Student: The target is a DUF6596 domain-containing protein from Micrococcales, possibly just one domain of it.

Target sequence: MLVAELLGDEPEAWGLAALLTFAQSRAPARASEPWPPIQEQDTALWDSRLIRQAEAFLHRAHRLGAPLGRFQLEAAIQSVHGDRKRTGRLDTGRLLQLYDGLIAVAPTQGAVAARAAVLAADK

Starting binder: MKIDEAREFFKKAMEEAGDDPSAQISAAFIALQDLLELAESGSASPEEFSEFYRAIRSASEKLSFYLIN

The predicted pose of the binder on its target:
């Protein structure tokens, strides 16, 4: 049976799936202590297979057309970071737009601090 | 696999992770994979499925800082 019929909030469920899969893709980069900030992590350590899987989950969420919830926004942010492995560049403009959206839906100190870190790194 | 087994593995994995956020993320990821597999097989009631999903979601909400950083 389809996940949608069982979960009741299918776009956010696919968003959560994407988010956890993105986070797991970076597990090898988190073995160092202290836990390095995502922008300082060596993208060679990121698992490309899991990144592609996470992208597929996020795409399924997007195809449903619902307004973006917190998990979809968080996953979209991770997708922009994942693109750095492929392109070598970080799209800070898109990151800032996504963080603005996330803060509007779920204003946390963590999200505000993360947005500030993006601005500081955009030199 | 059965939903009760998947929920028990998730509970034990979270207990073993303790305060280690990376281990907690791995446990939640594995539980999510089990959930998706159970959904495809149709082997769990909607209520059981919703309860397992909510447990995974709750753990993930507590990990929000680590999931986005």
């Amino acid at each position: 049976m389809l996940v949608a019929e069982l979960l009741g909030d299918e776009p956010e469920a696919w968003g959560l799936a994407a988010l956890l899969t993105f986070a797991q893709s970076r597990a090898p980069a988190r073995a160092s202590e202290p836990w390095p900030p995502i922008q300082e992590q060596d993208t060679a350590l990121w698992d490309s297979r899991l990144i592609r899987q996470a992208e597929a989950f996020l795409h399924r969420a997007h195809r449903l057309g619902a307004p973006l919830g917190r998990f979809q926004l968080e996953a979209a942010i991770q997708s922009v970071h994942g693109d750095r492995k492929r392109t070598g560049r970080l799209d800070t403009g898109r990151l800032l737009q996504l963080y603005d959206g996330l803060i509007a839906v779920a204003p946390t100190q963590g999200a505000v601090a993360a947005r500030a870190a993006v601005l500081a790194a955009d030199k | 696999m059965k939903i009760d087994e998947a929920r028990e593995f998730f509970k034990k994995a979270m207990e073993e992770a303790g305060d280690d956020p990376s281990a907690q993320i791995s446990a939640a990821f594995i539980a999510l994979q089990d959930l998706l597999e159970l959904a495809e097989s149709g082997s769990a009631s909607p209520e059981e499925f919703s309860e397992f999903y909510r447990a995974i979601r709750s753990a993930s909400e507590k990990l929000s800082f680590y999931l986005i950083n």

Where does this minibinder sit?

Tutor: Its second and third helices lie on a mostly helical surface including target Leu6, Leu16, Leu20, Phe71 and Glu74, plus the loop bearing Trp35. All structures and binding changes here are computed, and none is confirmed by measurement.

Student: Binder Gln33 grazes target Thr21, Gln53 and Phe57. Should Gln33Asn be considered a gain-of-binding variant?

Tutor: No, predicted binding is neutral, so the starting design remains the incumbent, our best so far. Asn33 only brushes Gln53; the glutamine probably contributes little.

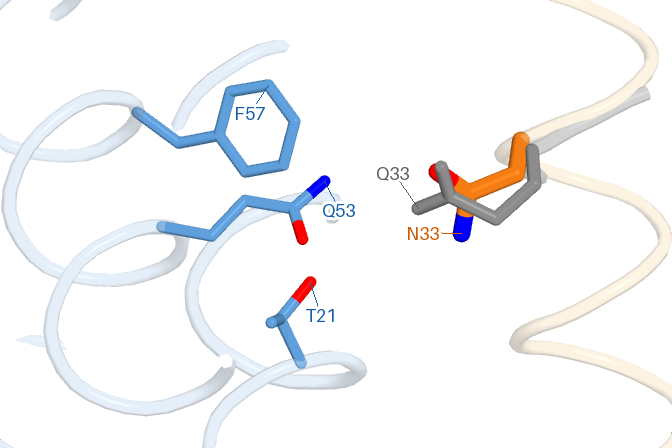
Gln33Asn near target Thr21, Gln53 and Phe57, with the old side chain gray, the new orange and the target blue. These views use one predicted model apiece and draw its polar contacts as dashes; only those that persist from model to model count as bonds in the text.

Student: Ile25 packs against target Ala23 and Trp35, Phe29 against Thr21, Gln24 and Leu50, and Phe49 against Leu6. Do Ile25Pro, Phe29Ile and Phe49Glu make a stronger partner?

Tutor: No, a far weaker one is predicted, with no reliable docked arrangement. Proline may disrupt the second helix, and glutamate suits a leucine neighbor poorly, but neither is tested alone.

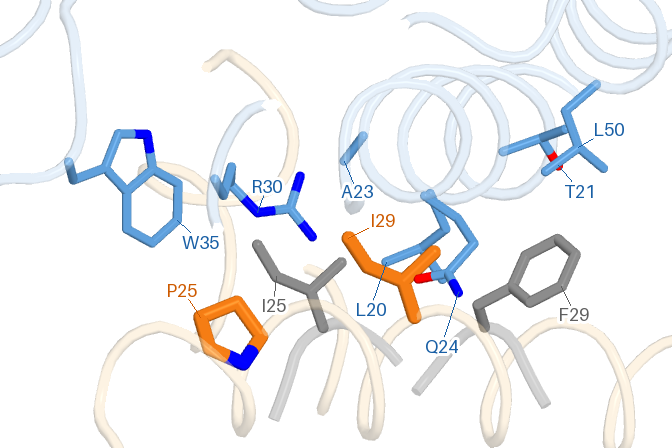
Phe29Ile and Ile25Pro, overlaid on the earlier pose, near target Thr21, Ala23 and Trp35.

Student: Ser64 hydrogen-bonds to target Arg70 and Glu74. Is Ser64Gln enhancing, neutral or detrimental for affinity?

Tutor: Enhancing, as modelled, and it becomes the incumbent. Gln64 packs against and hydrogen-bonds to Glu74 and Thr108, and also bonds to Ala111's backbone. The longer amide apparently reaches partners serine cannot.

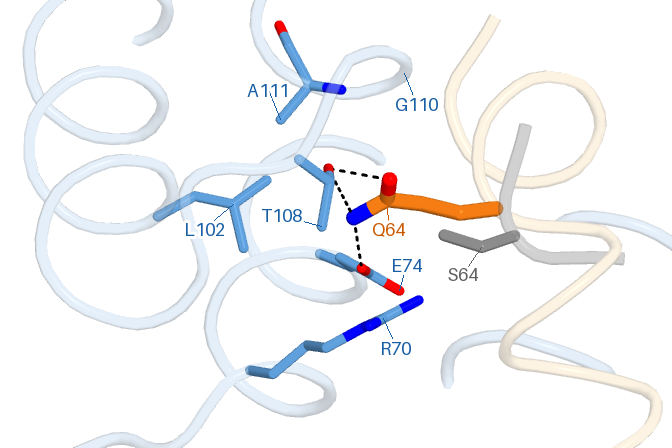
Ser64Gln near target Arg70, Glu74, Thr108 and Ala111.

Student: Ser26 hydrogen-bonds to target Gln24, Gln33 has its glancing contacts, and Phe65 rests on Ala113. Do Ser26Thr, Gln33Met and Phe65Pro gain binding?

Tutor: Yes, a gain is predicted, and all three carry forward. Thr26 keeps the bond and adds packing, Met33 meets target Ala17 and Phe57, and Pro65 makes no lasting contact. Extra nonpolar packing may explain it, though the credit cannot be divided.

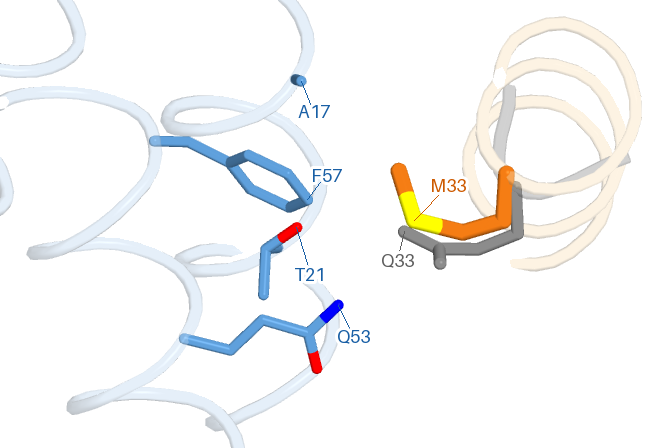
Gln33Met near target Ala17 and Phe57.

Student: Phe29 now contacts target Leu20, Thr21 and Gln24; Leu32 contacts Leu16, Ala17 and Leu20; Tyr66 contacts Trp35. Do Phe29His, Leu32Ala and Tyr66Val give a stronger partner?

Tutor: No, an equivalent one is predicted, so the incumbent stays. Ala32 and Val66 hardly reach the target, while His29 keeps the ring's contacts and hydrogen-bonds to Thr21, perhaps compensating.

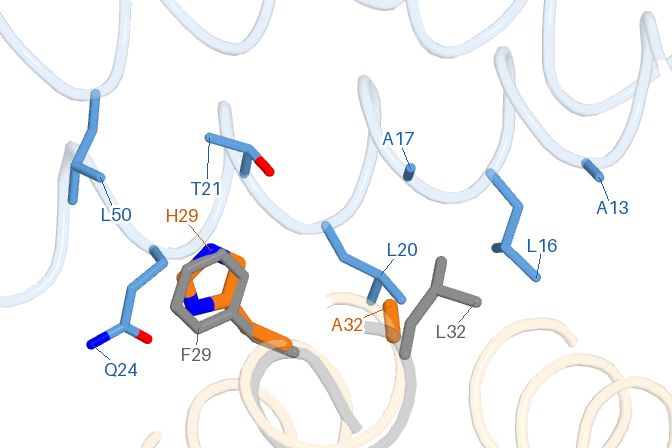
Phe29His and Leu32Ala near target Leu16, Leu20 and Thr21.

Student: Leu32 has those same neighbors, Leu36 touches target Trp14 and Phe57, and binder Arg57 touches Phe71. How would you classify Leu32Ser, Leu36Val and Arg57Leu?

Tutor: Detrimental, by prediction. Ser32 makes little contact, Val36 loses Phe57, and binder Tyr53 leaves Leu7 and Leu16. Leu57 adds target Leu16 and binder Glu61 forms a salt bridge with Arg70, but these apparently cannot offset the thinner hydrophobic packing.

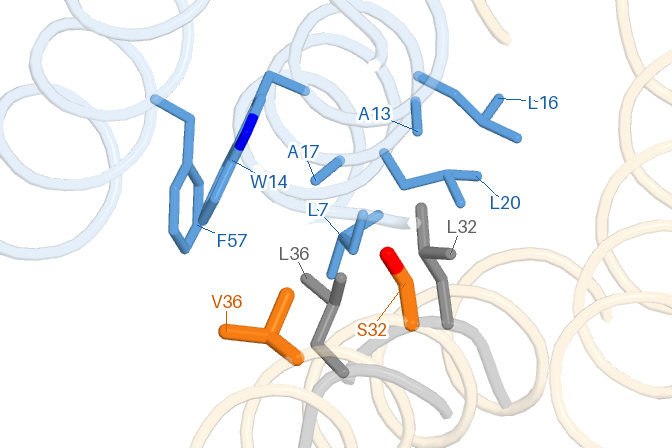
Leu32Ser and Leu36Val near target Trp14, Leu20 and Phe57.

Student: Glu15 has no stable target contact, Ala39 skims target Val3 and Leu6, and Ser50 bonds to Leu6's backbone. Are Glu15Arg, Ala39Arg and Ser50Arg a gain?

Tutor: No, computed binding is neutral, and none is kept. Arg15 stays uninvolved, Arg39 lies against Val3, and Arg50 trades the hydrogen bond for packing on Leu6. None finds a salt bridge.

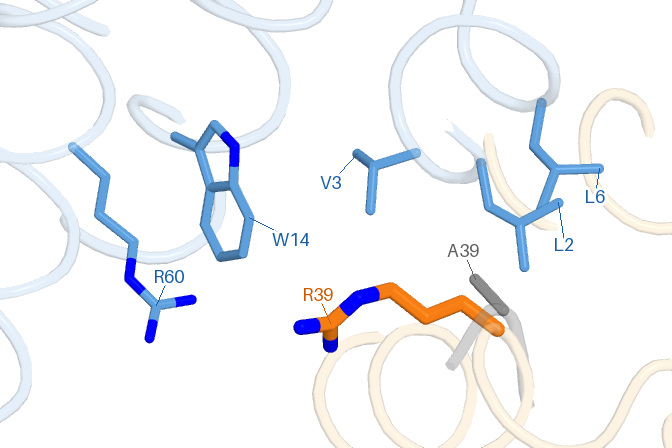
Ala39Arg near target Val3 and Leu6.

Student: Thr26 bonds to target Gln24, Phe49 rests on Leu6, and Arg57 on Phe71. Do Thr26Gln, Phe49Trp and Arg57Tyr make a stronger partner?

Tutor: No, a weaker one in the model. Trp49 adds Leu7 and Tyr57 keeps Phe71, but Gln26 loses the hydrogen bond and binder Glu61 leaves Phe71. Those losses may outweigh what the larger ring adds.

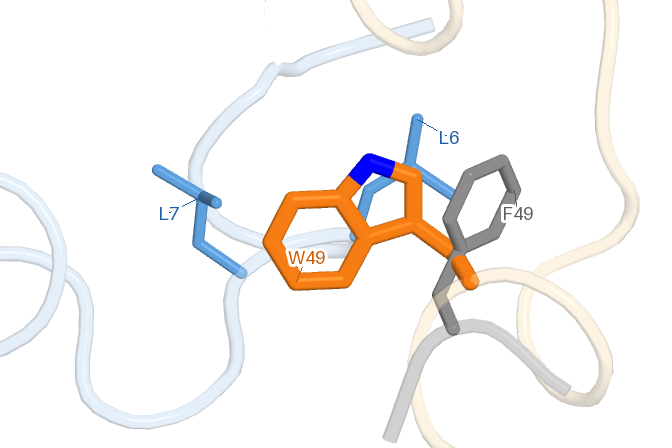
Phe49Trp near target Leu6 and Leu7.

Student: Leu32 packs against target Leu16, Ala17 and Leu20. Ser60 brushes Leu16 and Leu20, and Asn69 brushes Trp35, Pro37, Ile38 and Gln41. How do Leu32Ile, Ser60Gly and Asn69Ser affect affinity?

Tutor: The predicted effect is neutral, leaving the incumbent in place. Ile32 loses Leu16 but holds the other two, probably preserving enough packing. Gly60 and Ser69 remain marginal.

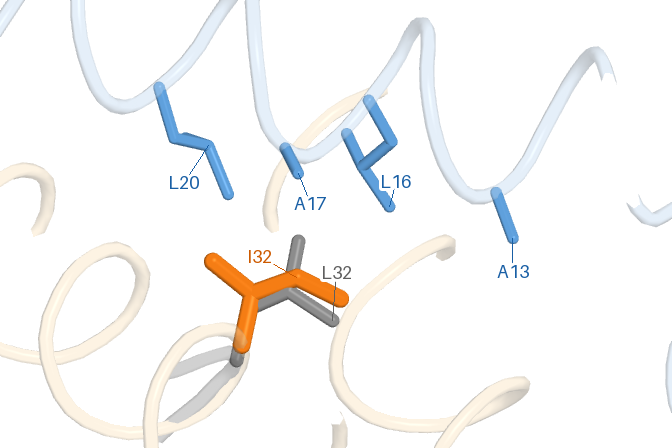
Leu32Ile near target Leu16, Ala17 and Leu20.

Student: Pro21 rests on target Trp35, Leu32 sits as before, and Glu61 lies against Arg70 and Phe71, with a backbone hydrogen bond to Arg70. Do Pro21Ala, Leu32Met and Glu61Ile gain binding?

Tutor: Yes, the model predicts a gain, making this the incumbent. Ala21 only grazes Trp35, Met32 keeps leucine's neighbors, and Ile61 packs against Arg70 and Phe71 without the bond. Isoleucine may suit that ring better than a carboxylate does, but the contacts offer no clear explanation.

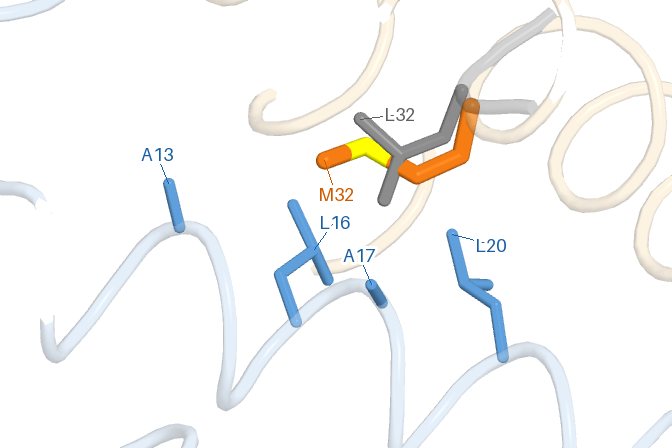
Leu32Met near target Leu16, Ala17 and Leu20.

Student: Phe29 touches target Leu20, Thr21 and Gln24; Ile61 touches Arg70 and Phe71; Gln64 bonds to Glu74 and Thr108. Do Phe29Leu, Ile61Lys and Gln64Asp give a stronger partner?

Tutor: No, a much weaker one is expected. Leu29 keeps its neighbors, but Lys61 sits near positive Arg70, and Asp64, despite a salt bridge to Arg70, near negative Glu74. Repulsion and the loss of glutamine's bonds are plausible causes. Binder Ser22 also loses Arg30 and Trp35.

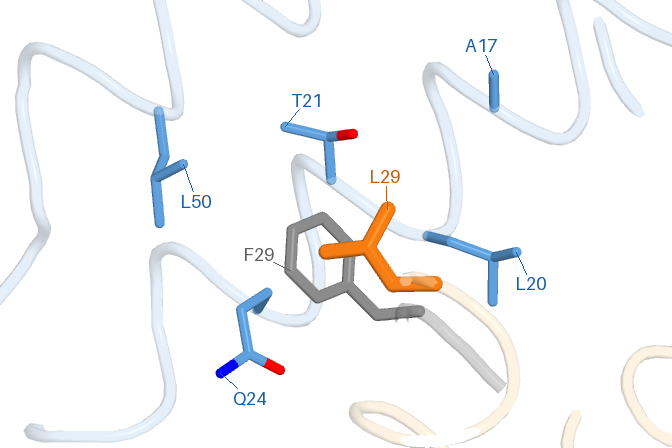
Phe29Leu near target Leu20, Thr21 and Gln24.

Student: Ile25 now packs against target Ala23 and Arg30, Phe49 against Leu6, and Asn69 makes a backbone-to-backbone bond with Ile38. How would you classify Ile25Val, Phe49Tyr and Asn69His?

Tutor: Detrimental, as computed. Tyr49 keeps Leu6, but the shorter Val25 loses Arg30 and His69 loses the backbone bond. Binder Gln64 and Ile68 also shed packing, suggesting a looser hold near the binder's tail.

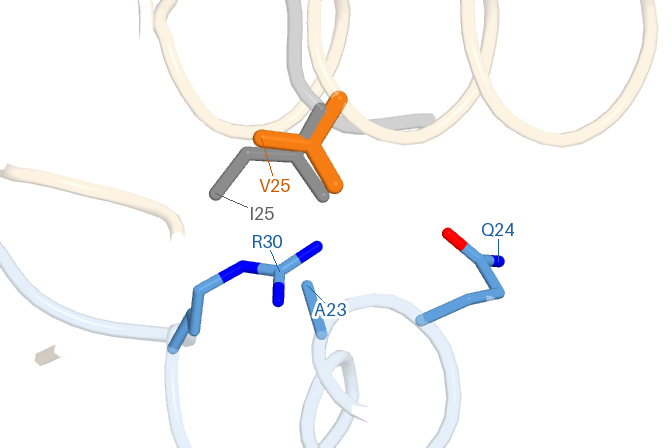
Ile25Val near target Ala23 and Arg30.

Student: Besides Ile25 against target Ala23 and Arg30, there are Ala28 against Leu20 and Ile61 against Arg70 and Phe71. Are Ile25Glu, Ala28Ser and Ile61Met a gain?

Tutor: No, a loss is predicted. Glu25 bonds to Gln24's backbone but leaves Arg30, Ser28 brings a hydroxyl against nonpolar Leu20, and Met61 keeps only Phe71. Binder Ser22 loses Arg30 and Trp35, so weaker anchoring there may contribute.

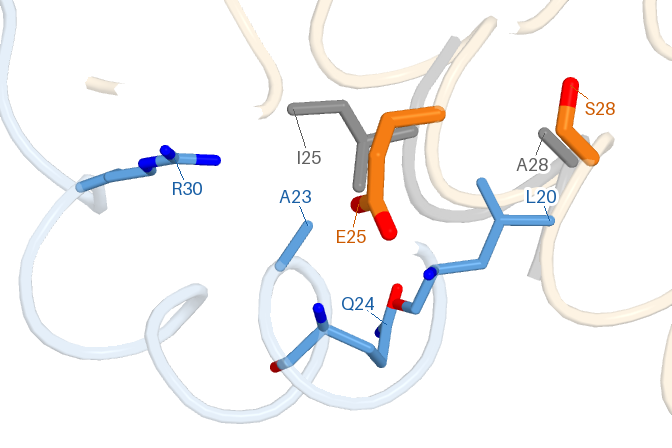
Ile25Glu and Ala28Ser near target Leu20, Gln24 and Arg30.

Student: Phe29 contacts target Leu20, Thr21 and Gln24, Arg57 contacts Phe71, and Asn69 bonds to Ile38. Do Phe29Val, Arg57Val and Asn69His make a stronger partner?

Tutor: No, a weaker one by prediction. Val29 loses Thr21, while Val57 keeps Phe71. His69 packs against Trp35, and its backbone bonds to Arg26 and Arg30 instead of Ile38. Binder Ser22 loses Arg30, so the rearranged tail may be competing with it.

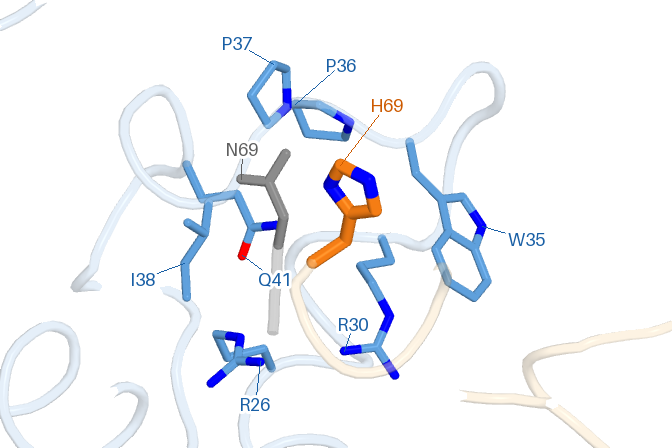
Asn69His near target Arg26, Arg30, Trp35 and Ile38.

Student: Ser22 bonds to target Arg30 and touches Trp35, Tyr53 packs against Leu7, Ala13 and Leu16, and Asn69 bonds to Ile38. What is the effect of Ser22Ala, Tyr53Trp and Asn69Arg?

Tutor: Detrimental, in the model. Ala22 keeps its packing but lacks the hydroxyl that bonds to Arg30. Trp53 adds Glu12, and Arg69 swaps Ile38 for bonds to Trp35's backbone and Gln41. The new contacts apparently fail to replace the old ones.

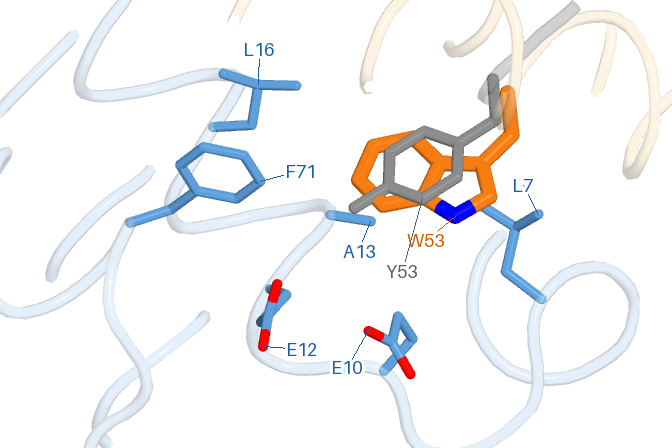
Tyr53Trp near target Leu7, Glu12, Ala13 and Leu16.

Student: Binder Leu35 only skims target Leu7. Is Leu35Ile a gain-of-binding variant?

Tutor: No, predicted binding is neutral, and the incumbent stays. Ile35 skims Leu7 too, so branching probably matters little here.

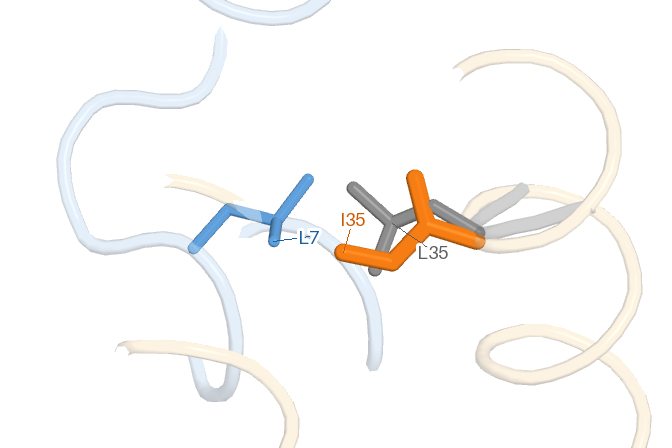
Leu35Ile near target Leu7.

Student: Which design comes out best overall?

Tutor: The one carrying Pro21Ala, Ser26Thr, Leu32Met, Gln33Met, Glu61Ile, Ser64Gln and Phe65Pro. It is predicted to bind far better than the start, with a confidently modelled interface.

Final binder: MKIDEAREFFKKAMEEAGDDASAQITAAFIAMMDLLELAESGSASPEEFSEFYRAIRSASIKLQPYLIN

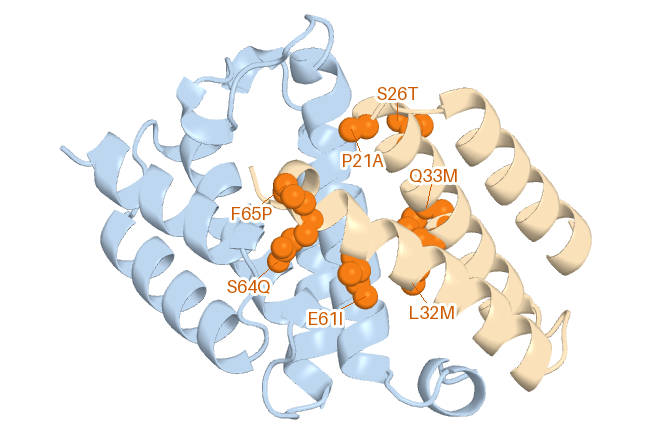
The final complex, with the target pale blue, the binder pale orange and the changed side chains as orange spheres.

Student: What does this target want from a binder?

Tutor: The predictions favor a broad hydrophobic face. Binder Ala28, Phe29, Met32 and Leu67 surround target Leu20; Met33 and Leu36 cover Phe57; Phe49 and Tyr53 lie over Leu6, Leu7 and Leu16; Ile25 meets Ala23 and Arg30; and Ile61 meets Arg70 and Phe71. Position 29 seems to prefer a ring, while 32 is more tolerant.

Around that face, they favor uncharged hydrogen-bonding residues: binder Ser22 for target Arg30, Thr26 for Gln24, and Gln64 for Glu74 and Thr108, with Asn69's backbone meeting Ile38. Gln64 is the only gain shown in isolation.

The warnings all come from combined substitutions, so they are tentative. The predictions disfavor proline at binder position 25, aliphatic replacements at 29, replacing Arg57, bulky residues at 69, and charges placed beside like charges at target Arg70 and Glu74.